Designing a minibinder against a Megasphaera MarR regulator

The target is a MarR-family transcriptional regulator from Megasphaera, possibly one domain of it: MNYLHAGHDFGIINMRSQAYITEACQPWNLSYSEYVALMNLYDLDGCSQSELCKEMKADKALVARSLKTLEEKGYVCRRQKDGDRRFKFIYLTPKARGIQGELEGLLETWITYLVEGFEEAKRDEMFAMMHAVAERASNVSMSDVKNEGEMKR

Its binding site is mostly helical and mixes hydrophobic, polar and charged side chains. All structures and binding outcomes here are computed rather than measured.

The starting binder has 65 residues: MPLPEEKLIAIIKEALKENGIPESYELYDEYISEYYKMLKNMSDPQDVIDDITLGFGFLDFFLKR

This is the structural model for those sequences.
Amino acid sequence: MNYLHAGHDFGIINMRSQAYITEACQPWNLSYSEYVALMNLYDLDGCSQSELCKEMKADKALVARSLKTLEEKGYVCRRQKDGDRRFKFIYLTPKARGIQGELEGLLETWITYLVEGFEEAKRDEMFAMMHAVAERASNVSMSDVKNEGEMKR
Amino acid sequence: MPLPEEKLIAIIKEALKENGIPESYELYDEYISEYYKMLKNMSDPQDVIDDITLGFGFLDFFLKR
């Protein structure tokens, strides 16, 4: 098992995916951060900023900056809910909905390219295993990793 | 007005360090080159930092799709 190679491969995939998305978003005048925010909002239209921060796994200041520029570009608007001045809710505009299929298609195109040539059953297995690994990484603490190493001894 | 090349590269290097990519990493120079190409037209240092920071969260984004 070549564990060092896997870490390197994750790095390549991550870097090249971001580069692809950044270039592909130029026609809509979207930065990478704005693209990520929109893609989360397509599943969370009407959410609070706190909910968006949690889903993006990004700090509040970063999310606020992306929302500000998205609002300036006409992709989102923010409204207060009835009588609750503590929270603003984020809504997609028709402009954002109008490009949703194209933005979702970028990721599909990229992933299809990356896995082209693999048998479908092998692709499905790889995606399932990648999902399981990513879920474990998303939920880990450093103490969990240390305890696992000690158990294996 | 785009950031000067030297300043942009310095910001990229600092952001890589903050996201756990050491100068000894085999792909370090490739990270510098790719981020420079991605971000060379940006004017605001904070926008550069934001895009790099979110770039290291791509796996979570991929999970949701």

Each variant is made from the best design so far and compared with it.

In the computational model, does Tyr25Asp + Gly57Lys + Asp60Glu tighten or loosen the complex?

Result: It loosens it greatly, leaving no reliable pose. Beforehand, binder Tyr25 grazes target His8, binder Gly57 has no steady partner, and binder Asp60 rests against target Lys57. These modest contacts do not explain the loss.

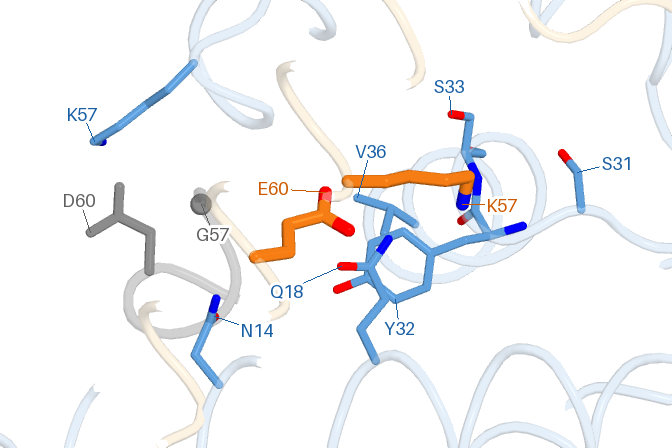
Asp60Glu and Gly57Lys overlaid on the earlier pose, with old side chains gray, new ones orange and target residues, including Asn14 and Lys57, blue. The close-ups each come from a single predicted structure, whose polar contacts are dashed; a bond that most other predictions lack is treated as absent in the text.

Is Tyr31Arg + Leu63Glu + Lys64Ile likely to gain or lose affinity?

Result: It is predicted to lose affinity. Binder Ile64 gives up lysine's hydrogen bond to target Asn40 and salt bridge to target Glu55, while binder Arg31 only brushes target Met15. The pose shifts, and either loss could contribute.

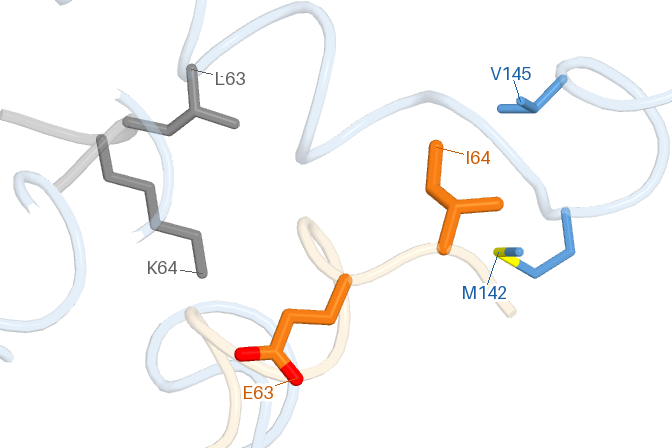
Lys64Ile and Leu63Glu near target Met142 and Val145, with the old binder overlaid on the new pose.

Would you expect Glu30Thr + Phe56Glu + Leu63Val to loosen the binder's hold?

Result: Yes, the predicted hold loosens sharply, with no dependable pose. The original residues lie against target Met15, Asn14 and His131 respectively, the last two only lightly, so no single cause stands out.

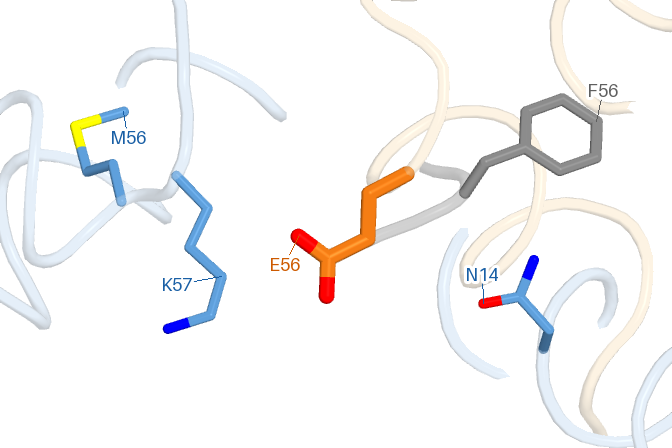
Phe56Glu overlaid on the earlier pose, near target Asn14, Met56 and Lys57.

What is the binding outcome of Asp50Pro + Leu63Phe?

Result: A large predicted reduction, with the binder's placement uncertain. Binder Asp50 forms a salt bridge with target Arg65 and a backbone hydrogen bond to target Ser33. Proline removes the charge and may distort the binder's third helix.

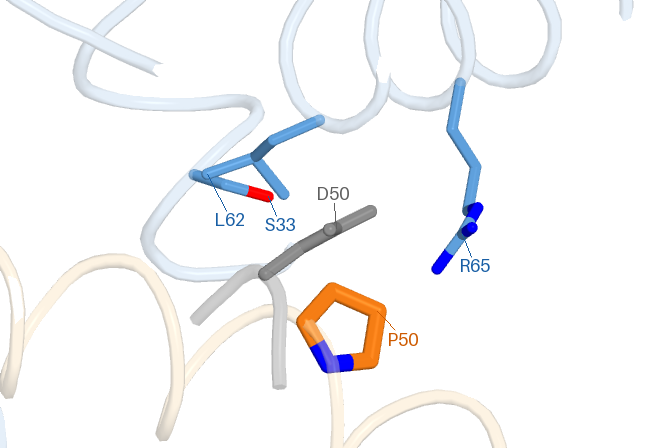
Asp50Pro beside target Ser33, Leu62 and Arg65.

Does Phe56Met + Phe61Arg + Leu63Asp tighten or loosen the modelled complex?

Result: Neither; it is about unchanged, and the variant is not kept. Binder Arg61 loses phenylalanine's packing against target Tyr35, Met39 and Leu107, and the pose shifts. The contacts leave this tolerance unexplained.

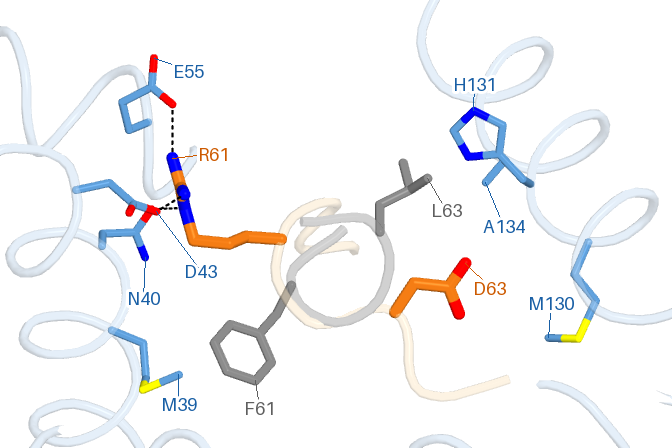
Phe61Arg and Leu63Asp near target Met39, Asn40, Glu55 and His131.

Is Leu54Val + Gly55Tyr likely to gain or lose affinity?

Result: It is predicted to lose heavily, and no reliable pose emerges. Binder Leu54 nestles among target Tyr32, Ser33, Val36, Met56 and Leu62. Valine may underfill that space, while tyrosine may crowd the spot where binder Gly55's backbone bonds to target Asn14.

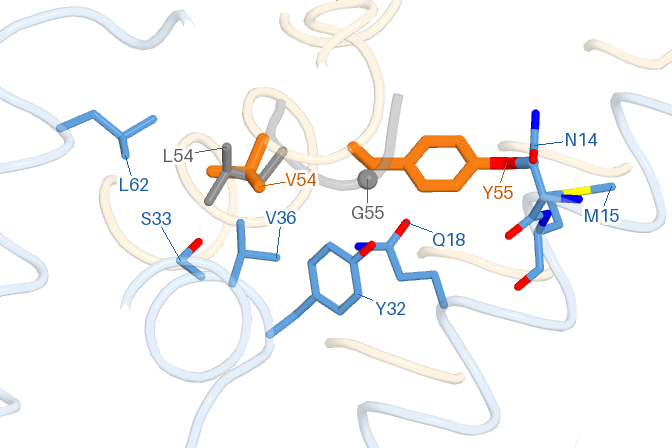
Leu54Val and Gly55Tyr among target Asn14, Tyr32, Val36 and Leu62.

Would you expect Met38Ala + Asp51Val + Leu59Trp to loosen the hold?

Result: Yes, greatly in the model, which finds no convincing pose. Valine cannot reproduce binder Asp51's side-chain hydrogen bonds to target Ser33, and alanine is probably too short to match binder Met38's packing against target Gln18, Ala19 and Thr22.

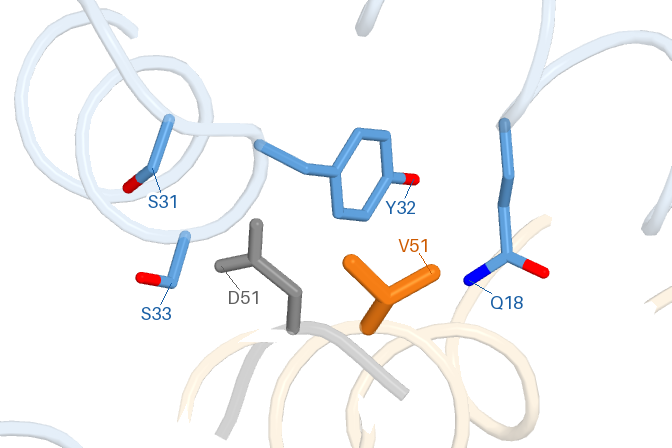
Asp51Val beside target Gln18, Ser31, Tyr32 and Ser33.

What is the binding outcome of Thr53Glu + Asp60Tyr + Phe61Leu?

Result: A predicted reduction. Binder Glu53 still meets target Leu62 but brings a negative charge near target Asp59, suggesting repulsion. Binder positions 60 and 61 also lose their steady contacts.

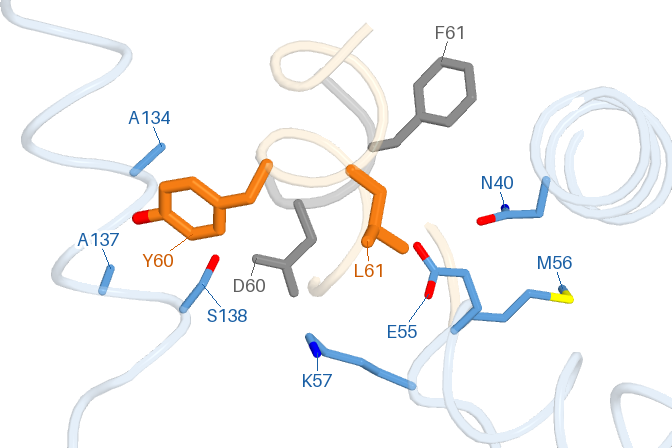
Phe61Leu and Asp60Tyr near target Asn40, Glu55 and Lys57.

Does Glu30Leu + Gly57Lys + Asp60Glu tighten or loosen the modelled complex?

Result: It tightens it, and all three replacements carry forward. Binder Leu30 keeps the contact with target Met15, plausibly suiting that nonpolar side chain better than glutamate. Binder Lys57 now touches target Lys57 and hydrogen-bonds to its backbone, while binder Glu60 only grazes it. Both also appear in the first variant, so their effect seems to depend on context.

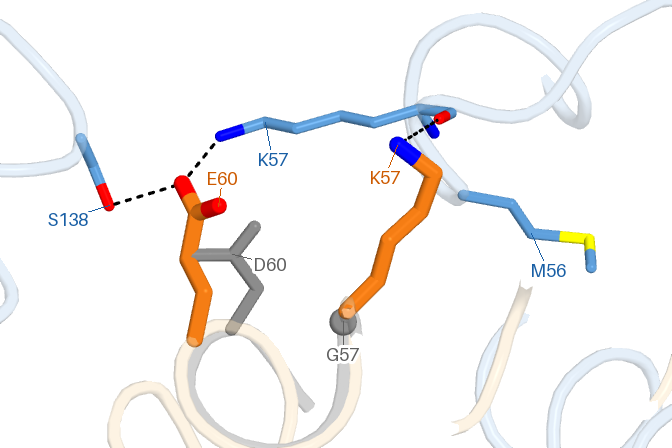
Asp60Glu and Gly57Lys near target Met56, Lys57 and Ser138.

Is Leu27Ser + Asp51Glu + Glu60Ala likely to gain or lose affinity?

Result: It is predicted to lose affinity. Binder Ser27 gains a hydrogen bond to target His8 but leaves target Ile12, and binder Glu51 still bonds to target Ser33. Binder Ala60 has no steady partner, and binder Phe58 loses its packing against target Ser17 and Leu107, which may contribute.

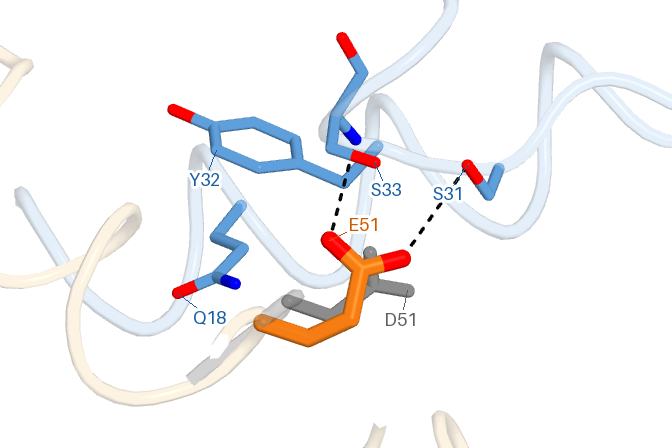
Asp51Glu beside target Gln18, Ser31, Tyr32 and Ser33.

Would you expect Tyr25Asp + Phe62Ile to loosen the hold?

Result: No, the predicted hold tightens, and both are kept. Binder Asp25 only skims target His8, and binder Ile62 retains target Leu107 but loses Ile111, so the contacts do not explain the gain. All of the first variant's replacements are now present, this time alongside binder Leu30 and Ile62.

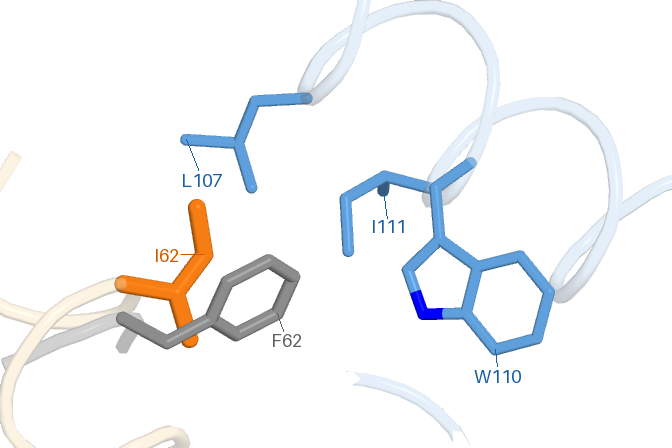
Phe62Ile near target Leu107, Trp110 and Ile111.

What is the binding outcome of Glu18Lys + Asp51Asn?

Result: A large predicted reduction. Binder Asn51 bonds to the backbone of target Tyr32 and Ser33 but loses the bond to that serine's side chain, suggesting that a carboxylate fits better. Binder position 18, in the first helix, has no steady target contact, though its charge reversal could act indirectly.

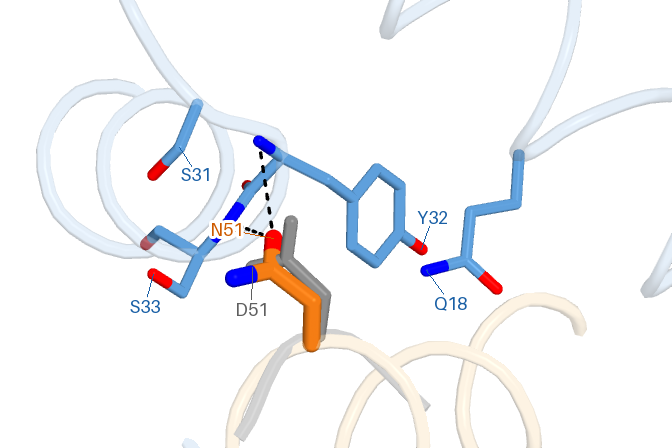
Asp51Asn beside target Gln18, Ser31, Tyr32 and Ser33.

Does Ala15Gln + Leu27Ser + Leu39Phe tighten or loosen the modelled complex?

Result: It tightens it, and all three carry forward. Ser27, in a binder loop, trades packing for a hydrogen bond to target His8, and binder Tyr31 gains one to target Gly11's backbone. Both bonds also form in the earlier, weaker Leu27Ser variant, so they are an incomplete explanation. Binder Gln15 makes no steady contact, and binder Phe39 just reaches target Gln18.

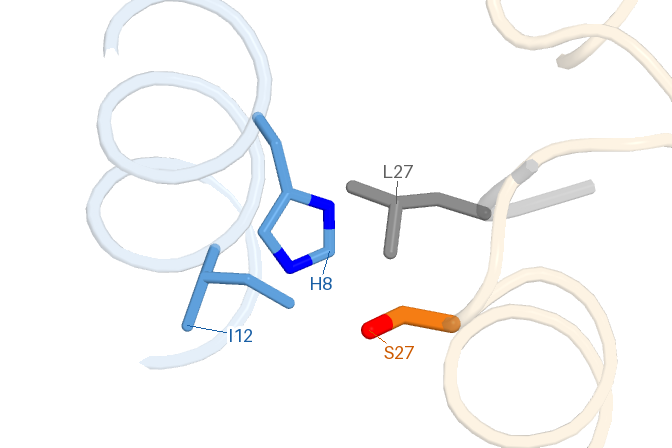
Leu27Ser near target His8 and Ile12.

Is Tyr31Thr + Glu34Tyr likely to gain or lose affinity?

Result: It is predicted to lose heavily. Binder Tyr34 gains a hydrogen bond to target Arg16, but binder Thr31 loses the one to target Gly11, and neighboring residues lose contacts with target His8 and Met15. The original tyrosine may steady this part of the binder's second helix.

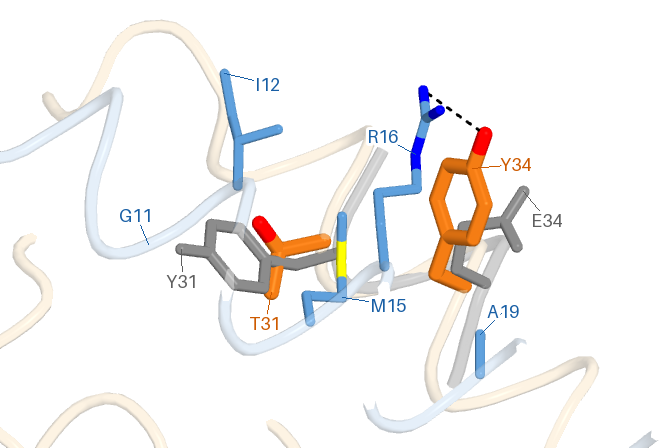
Glu34Tyr and Tyr31Thr near target Gly11, Met15 and Arg16.

Would you expect Glu34Gln + Asp51Glu + Ile62Val to loosen the hold?

Result: No, the predicted hold is about unchanged, and the variant is set aside. These conservative replacements preserve their main contacts: binder Gln34 with target Met15, binder Glu51 with target Ser33, and binder Val62 with target Leu107 and Ile111.

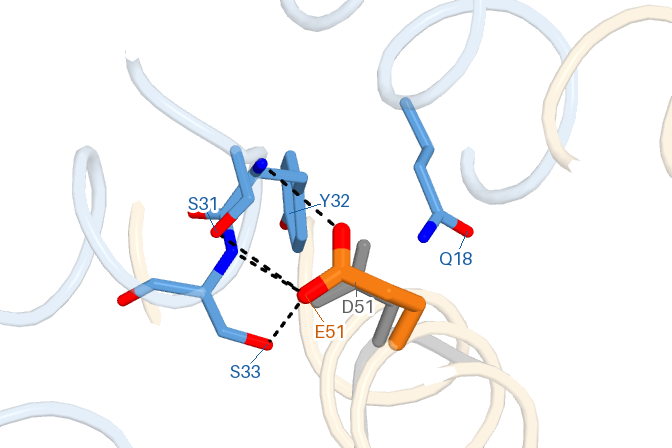
Asp51Glu near target Gln18, Ser31, Tyr32 and Ser33.

What is the binding outcome of Ser27Asp + Tyr31Val + Phe58Trp?

Result: A large predicted reduction. Binder Asp27 still bonds to target His8, but binder Val31 loses the bond to target Gly11. Binder Trp58 meets target Ser17 and Tyr32 while losing Asn14, Ile21, Leu107 and Ile111, perhaps because it is too bulky.

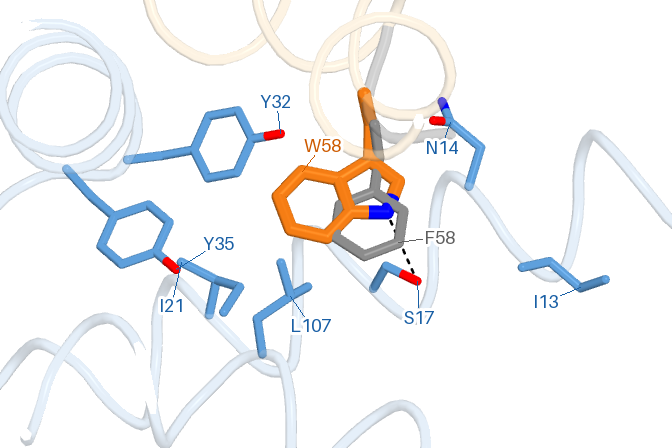
Phe58Trp among target Ser17, Ile21, Tyr32 and Leu107.

The best design overall carries Ala15Gln + Tyr25Asp + Leu27Ser + Glu30Leu + Leu39Phe + Gly57Lys + Asp60Glu + Phe62Ile and is predicted to bind far better than the start: MPLPEEKLIAIIKEQLKENGIPESDESYDLYISEYYKMFKNMSDPQDVIDDITLGFKFLEFILKR

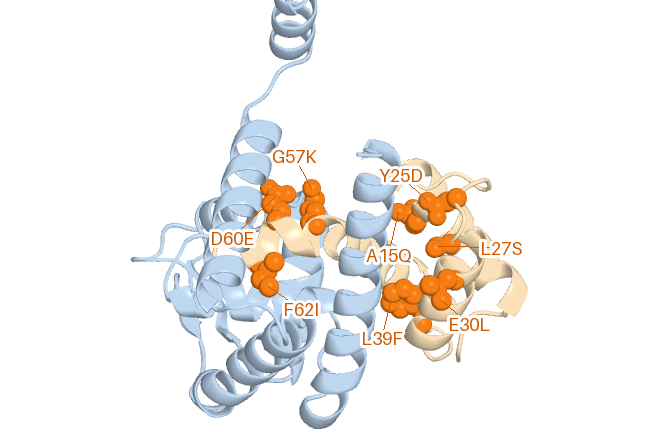
The final complex, with the target pale blue, the binder pale orange and side chains that differ from the start as orange spheres.

Because replacements come in groups, preferences at single positions are inferences. On the binder's third helix, the predictions favor Asp50 opposite target Arg65, a carboxylate at 51 for target Ser33, and Leu54 against target Tyr32, Val36 and Leu62, with glycine at 55. They also favor binder Phe58 and an aliphatic residue at 62 against target Leu107 and Ile111, and binder Lys64 beside target Glu55. Binder position 61 appears more tolerant.

On the binder's second helix and preceding loop, the predictions favor Leu30 and Tyr31 over target Met15, Met38 against target Ala19, and small polar residues at 25 and 27 near target His8. They disfavor variants that replace binder Tyr31, put proline at 50, remove the charge at 51, place an acid at 53, or add bulk at 55 or 58.